Interviewer: The target is a resolvase/invertase-type recombinase catalytic domain-containing protein from Bacillaceae: MAFKKLPYKKALVVDVNGNLGHVSDLTEEFSIDIYSVFEIEDEEYKEVRRNIGLTLNFRELLSENDVDVIVVNSISDFSNFEQLFSLVHFFTFIKFNIVFANERIDTGKKQSLFEVLQYVQSSFSKAG

The starting nanobody, numbered sequentially like the target, is: EVQLVESGGGLVQAGGSLRLSCVASGITIRDNLLAWYRQPPGNERDWVATILKTVTGYADSVKGRFTVSRDNAKNTLYLQMNSLEPEDTATYYCWDNDDDIWGQGTLVTVSS

Backbone model:
Amino acid sequence: MAFKKLPYKKALVVDVNGNLGHVSDLTEEFSIDIYSVFEIEDEEYKEVRRNIGLTLNFRELLSENDVDVIVVNSISDFSNFEQLFSLVHFFTFIKFNIVFANERIDTGKKQSLFEVLQYVQSSFSKAG
Amino acid sequence: EVQLVESGGGLVQAGGSLRLSCVASGITIRDNLLAWYRQPPGNERDWVATILKTVTGYADSVKGRFTVSRDNAKNTLYLQMNSLEPEDTATYYCWDNDDDIWGQGTLVTVSS
Repeated sequence: MAFKKLPYKKALVVDVNGNLGHVSDLTEEFSIDIYSVFEIEDEEYKEVRRNIGLTLNFRELLSENDVDVIVVNSISDFSNFEQLFSLVHFFTFIKFNIVFANERIDTGKKQSLFEVLQYVQSSFSKAG
Repeated sequence: EVQLVESGGGLVQAGGSLRLSCVASGITIRDNLLAWYRQPPGNERDWVATILKTVTGYADSVKGRFTVSRDNAKNTLYLQMNSLEPEDTATYYCWDNDDDIWGQGTLVTVSS
């Protein structure tokens, strides 16, 4: 579904492969401030994802800084389904929606979350 | 009362199999995002597997050995664990994202 308006004000950007063109387009279009940009393979970020105590501290950090959404450039930037699934699971666990800027998909809608995961799983199965 | 109750844990030799169950009460889990986590002794709680409708995902360390599944009629989440290794020793927890609740955990000990 194309976005007419988004309710979000401040984003954490998760950078999958260095391509952020759609992130810039989305955040400028909807006036979303960028809190920080985290690389998906950053060792600090990976460690936060592994440890539930650090995960919950990270949730509190984002909330304290008024972050209300996660923005990712594109579903197509992911190298495999497990990478995408792990990221989606992590942010769902700490109660943040993910907006995929290129595809204009918001995981805050349960049907969209399922459709994203099913589509990507099918695409990687077909390629593999 | 809303709760998740895990069962099926125990002591098993390396190479063995166990099936864990997580029975939900007070809620219906059919369309919920559900997951298994595990906490090795003295360590953090780690993600193991997740299921949402027909989509499943697994941690690299368990892929090919563990299978998550759900029986909607029994309101129960399962984790089939095959080819168990000592590194799989942990307390296993089920989690329901939509209701943000955890079970109490079931201990799995894998001996060499």

Designer: All structures and changes in binding here are computed predictions, not laboratory measurements.

Interviewer: What does D to L at position 100, in the binder's CDR3, do?

Designer: It ranks worse than the starting design, which remains our reference. D100 only grazes the target's K95, and the leucine version cannot be placed reliably. Losing a negative charge near that lysine may be the cost.

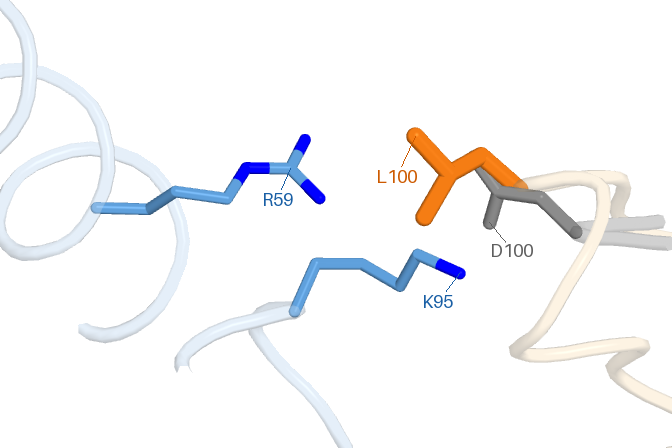
D to L at position 100, with the old side chain gray, the new one orange, and target R59 and K95 blue. Dashes in these pictures mark polar contacts in a single prediction; some don't hold up in repeat predictions, and the text doesn't count them.

Interviewer: And L to T at position 52, in CDR2?

Designer: That comes out far behind, with no dependable pose. L52 rests against L113 and F114 on a target helix, and the smaller, more polar threonine probably covers this hydrophobic patch poorly.

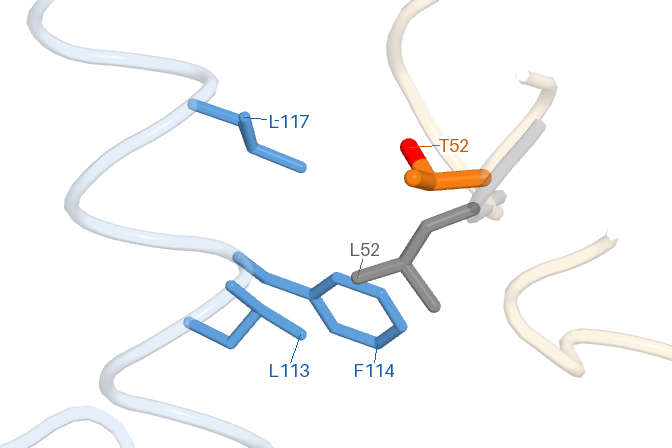
L to T at position 52, beside target L113, F114 and L117.

Interviewer: What about K to G at position 53, N to Y at 97 and D to E at 98?

Designer: Together they rank far worse. In the reference, K53 lies against target F114, N97 hydrogen-bonds to target K95, and D98 forms a salt bridge with target K110. The new placement is uncertain, and no single substitution can be blamed.

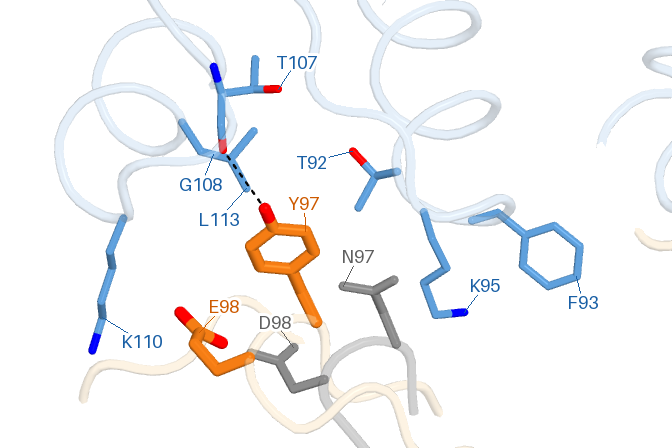
N to Y at position 97 and D to E at 98, near target K95 and K110.

Interviewer: How do D to G at position 31 and T to N at 50 fare?

Designer: They fall far behind, without a settled pose. D31 in CDR1 has a backbone hydrogen bond with target K110, while T50 in CDR2 touches target F85 and hydrogen-bonds to target H89. Glycine might loosen the loop, or asparagine might fit those rings poorly.

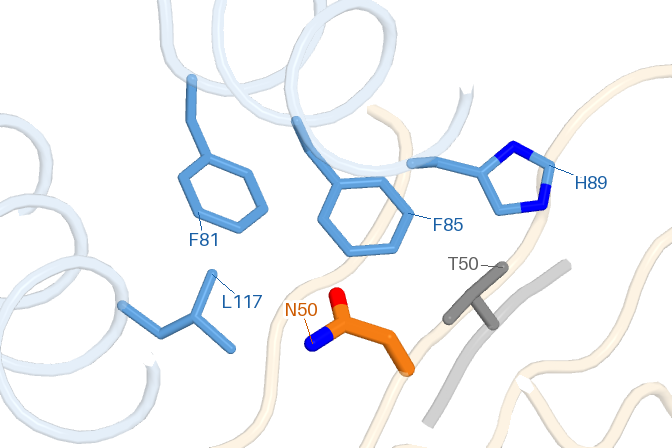
T to N at position 50, beside target F85 and H89.

Interviewer: And D to E at position 98 alone?

Designer: It ranks far better and becomes the reference. The salt bridge to target K110 persists, while in the binder's framework R45 gains a backbone-to-backbone hydrogen bond with target I52, and W47 meets target S86. Glutamate's extra reach may let the nanobody settle better while keeping the charge pair.

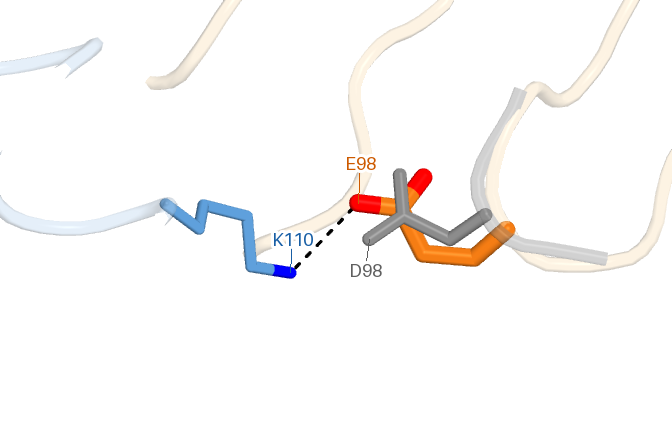
D to E at position 98, with target K110.

Interviewer: What follows from N to F at position 97 and D to N at 100?

Designer: The design ranks far worse and has no reliable placement. Phenylalanine cannot make N97's side-chain hydrogen bond to target K95, and asparagine removes a nearby negative charge, so that lysine may be left short of partners.

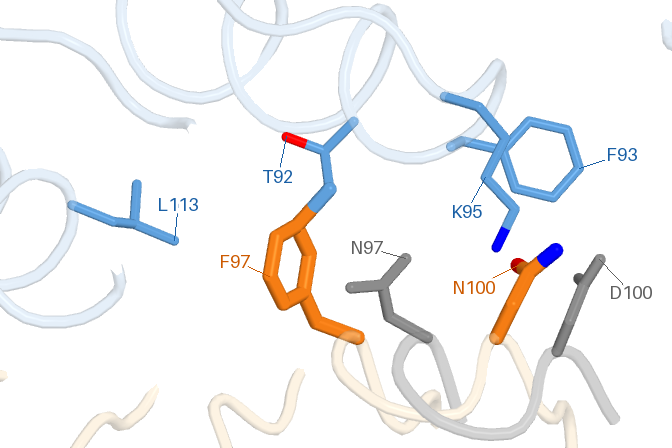
N to F at position 97 and D to N at 100, near target F93 and K95.

Interviewer: Take L to W at position 52, T to M at 56 and G to W at 57.

Designer: That lands far behind in the prediction. L52 covers target L113 and F114, while T56 and G57 both skim target F85. Three larger side chains may overcrowd CDR2, though there is no trustworthy pose to confirm it.

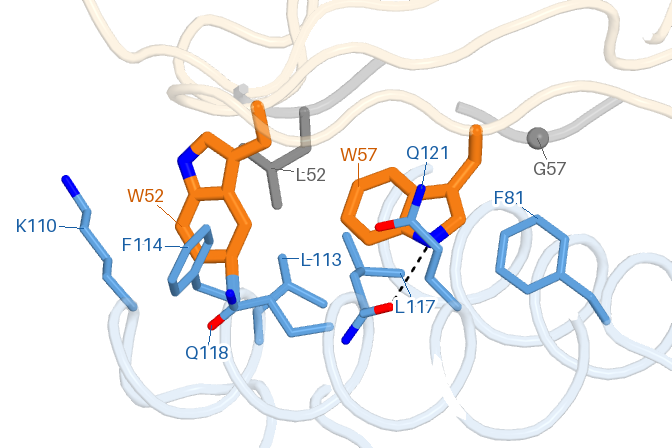
L to W at position 52 and G to W at 57, with target F81, L113 and F114.

Interviewer: What of D to N at position 31, L to Q at 52 and N to D at 97?

Designer: They rank far worse, leaving the pose unresolved. The original residues contact the target at K110, the L113 and F114 patch, and K95, respectively. Polar glutamine on that patch is a plausible cause, but it isn't isolated.

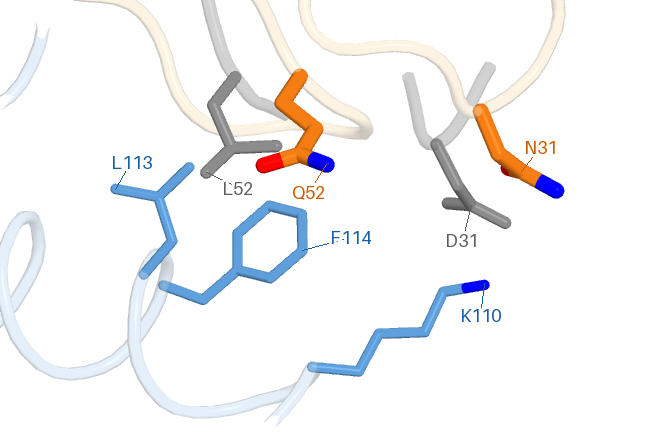
L to Q at position 52 and D to N at 31, near target K110, L113 and F114.

Interviewer: And L to D at position 52?

Designer: It comes out far behind, again without a clear pose. Burying a charge where leucine meets target L113 and F114 should be costly, which fits the threonine result.

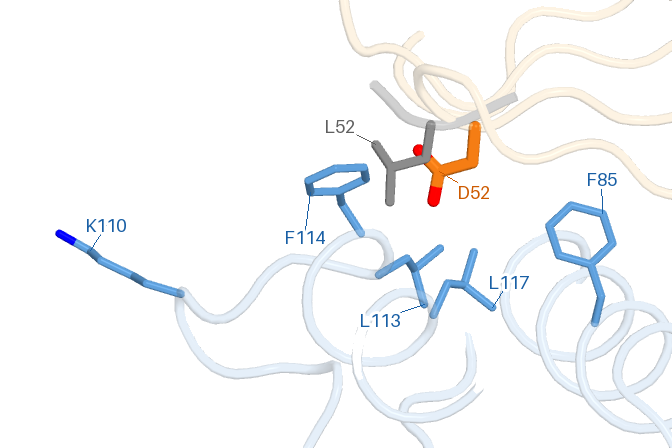
L to D at position 52, beside target L113, F114 and L117.

Interviewer: How about Y to F at position 58 with N to D at 97?

Designer: This pair comes out ahead and is carried forward. D97 keeps the backbone hydrogen bond to target K95 and forms salt bridges with target K95 and K110. The binder's D100 now leans on that K95, although its D31 loses the bond to K110. Y58 only brushes target E82, and F58 has no consistent contact. Charge pairing is the likelier explanation, but the substitutions arrive together.

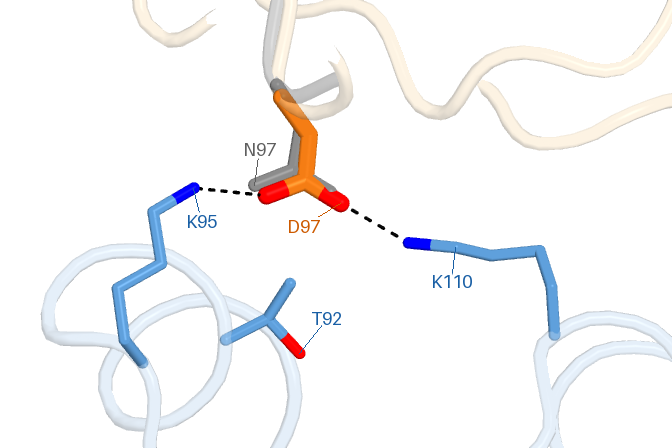
N to D at position 97, with target T92, K95 and K110.

Interviewer: What happens with T to G at position 50 and L to F at 52?

Designer: The design ranks far worse and cannot be positioned with confidence. T50 engages target F85 and H89, and L52 lies against target K110, L113 and F114. Glycine removes packing and a hydrogen-bonding group, but phenylalanine could also contribute.

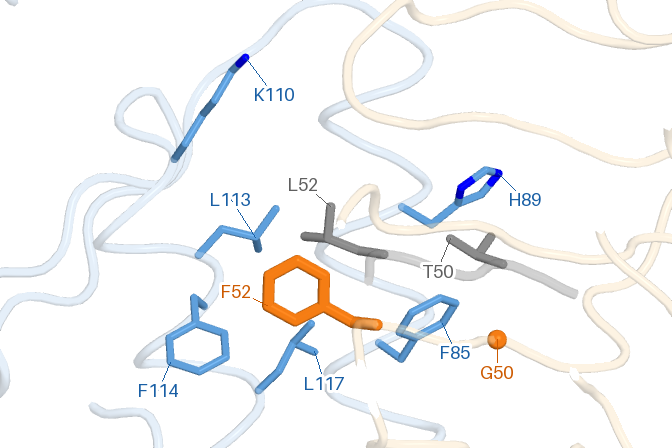
T to G at position 50 and L to F at 52, near target F85, H89 and F114.

Interviewer: And L to F at position 33, L to F at 52 and D to E at 99?

Designer: These rank better, giving a new reference. In CDR1, L33 touches only target T92, whereas F33 also reaches target F85, V88, K110 and L113. F52 keeps leucine's contacts and adds target L117. Position 99 has no lasting contact either way, and the binder's W47 loses its contact with target F85 and its hydrogen bond to target H89. The two rings plausibly fill the space against the helices more completely. Phenylalanine at 52 is evidently acceptable in this company.

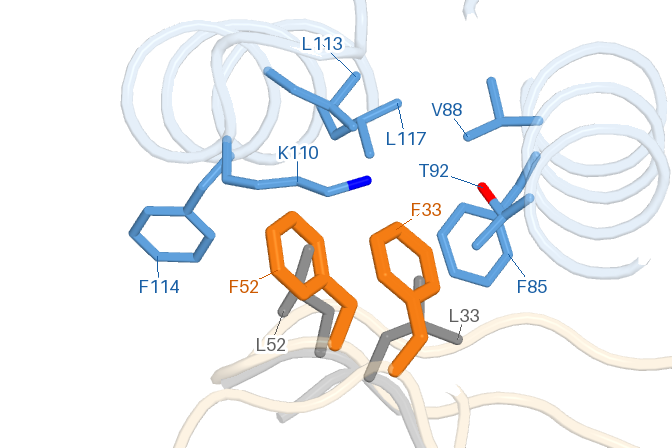
L to F at positions 33 and 52, with target F85, V88, L113 and L117.

Interviewer: What does G to R at position 57 do?

Designer: It drops far behind, with no convincing pose. G57 just reaches target F85, and there may be no room for a long, charged side chain.

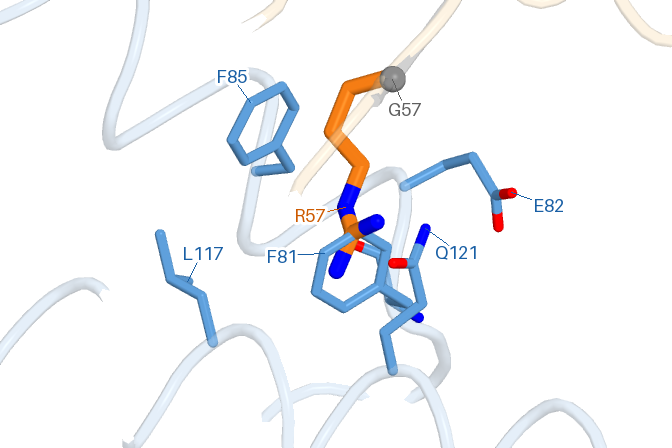
G to R at position 57, laid onto the earlier design's pose near target F81, E82 and F85.

Interviewer: Consider V to Y at position 55 and T to N at 56.

Designer: That ranks far worse. V55 nestles among target F81, F85, F114, L117 and Q118. Tyrosine keeps only F85 and L117 of these, adding target Q121, and N56 lacks T56's backbone hydrogen bond to that glutamine. The binder's D60 also comes close to the like-charged target E82. The loop probably sits less snugly.

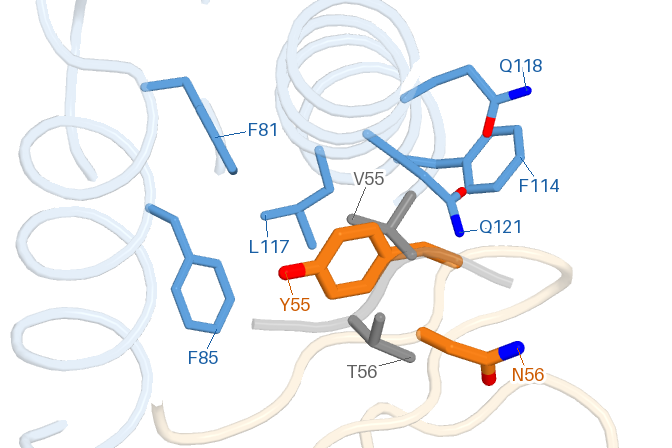
V to Y at position 55 and T to N at 56, with target F85, L117 and Q121.

Interviewer: And R to E at position 30 with N to D at 32?

Designer: They rank about level, so the reference stays. Neither CDR1 position holds a steady target contact before or after, which may explain the indifference to charge.

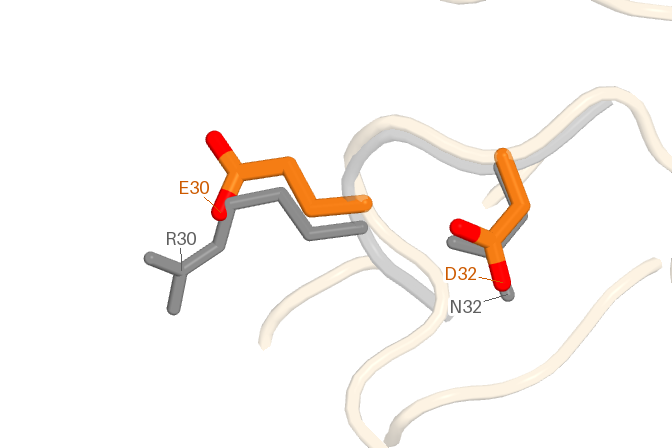
R to E at position 30 and N to D at 32, with no target residue close enough to draw.

Interviewer: What about V to S at position 55, D to N at 97 and D to E at 100?

Designer: The design comes out far behind, its placement uncertain. Serine offers less to V55's hydrophobic surroundings, asparagine cannot keep D97's salt bridge to target K95, and glutamate may disturb D100's contact with that lysine. Any of these could matter.

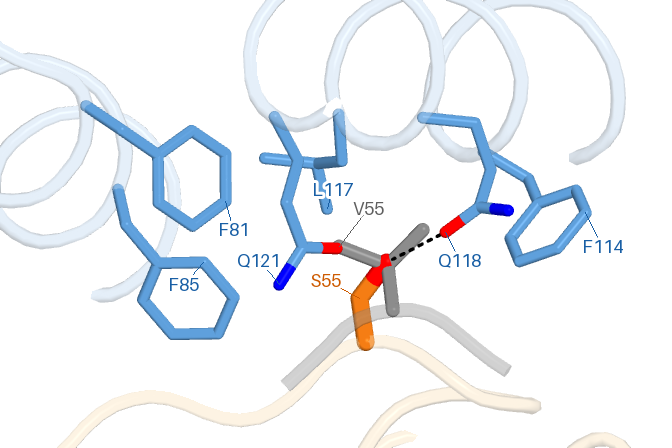
V to S at position 55, among target F81, F85, F114 and L117.

Interviewer: How does G to V at position 57 fare?

Designer: It ranks far worse. Valine packs against target F81 and F85, where glycine hardly makes contact, while the binder's W47 loses target S86. Those contacts alone don't explain the drop. As with arginine, a side chain may interfere with close approach or backbone shape.

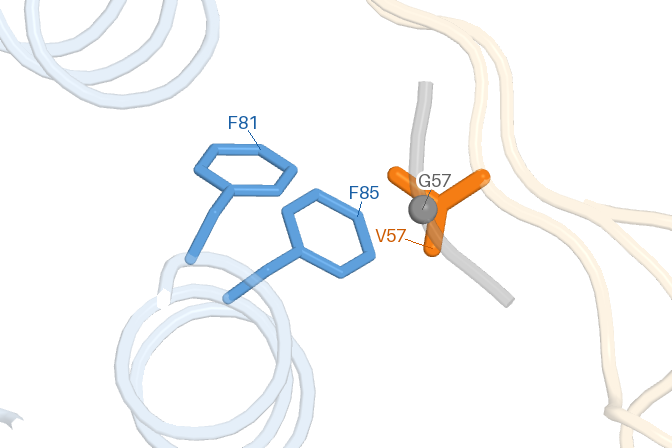
G to V at position 57, beside target F81 and F85.

Interviewer: And F to L at position 33 with A to V at 35?

Designer: They come out far behind in the prediction. F33's broad contact shrinks to a light touch on target H89 and T92. V35 presses on that histidine, which alanine only grazes, and the binder's T50 stops packing against it. Lost ring contact, crowding or both may outweigh E98's regained salt bridge to target K110.

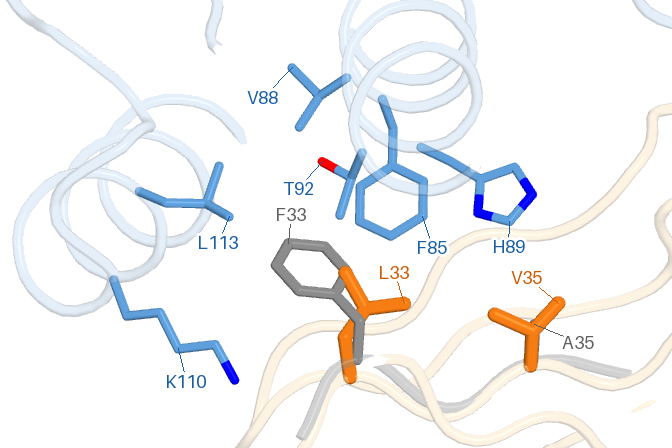
F to L at position 33 and A to V at 35, near target F85, H89 and T92.

Interviewer: Which design ranks best overall?

Designer: The one carrying F33, F52, F58, D97, E98 and E99, which ranks far better than the start and has a confidently predicted interface: EVQLVESGGGLVQAGGSLRLSCVASGITIRDNFLAWYRQPPGNERDWVATIFKTVTGFADSVKGRFTVSRDNAKNTLYLQMNSLEPEDTATYYCWDDEEDIWGQGTLVTVSS

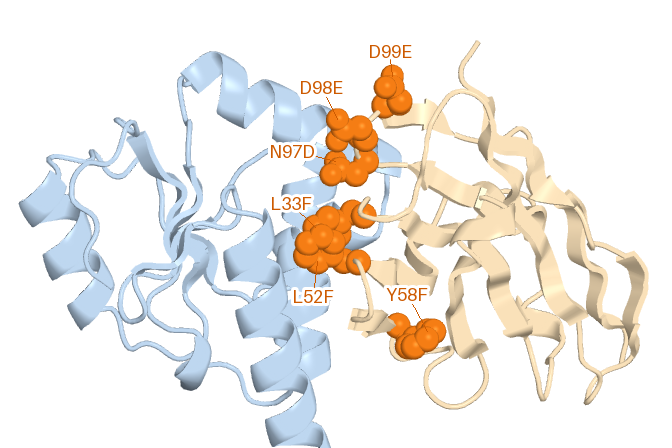
The final complex, with the target pale blue, the binder pale orange and side chains differing from the start as orange spheres.

Interviewer: What does this target want from a binder?

Designer: The predictions favor hydrophobic cover for the target helices bearing F85 and F114, supplied by the binder's F33, F52 and compact V55. They also favor acidic CDR3 residues near target K95 and K110: aspartate at 97 and 100, and glutamate at 98, the only gain isolated by a single substitution, although its salt bridge is absent from the final model.

The binder's T50 and framework aromatics Y37, W47 and W95 surround target H89, while its R45 and W102 meet target I52. Those framework contacts persist but go untested by substitution.

The predictions disfavor polar or charged residues at 52, replacing G57, and leucine at 100. Less certainly, because the substitutions come in combinations, they favor keeping T50, V55 and T56 and avoiding aromatic rings at 97.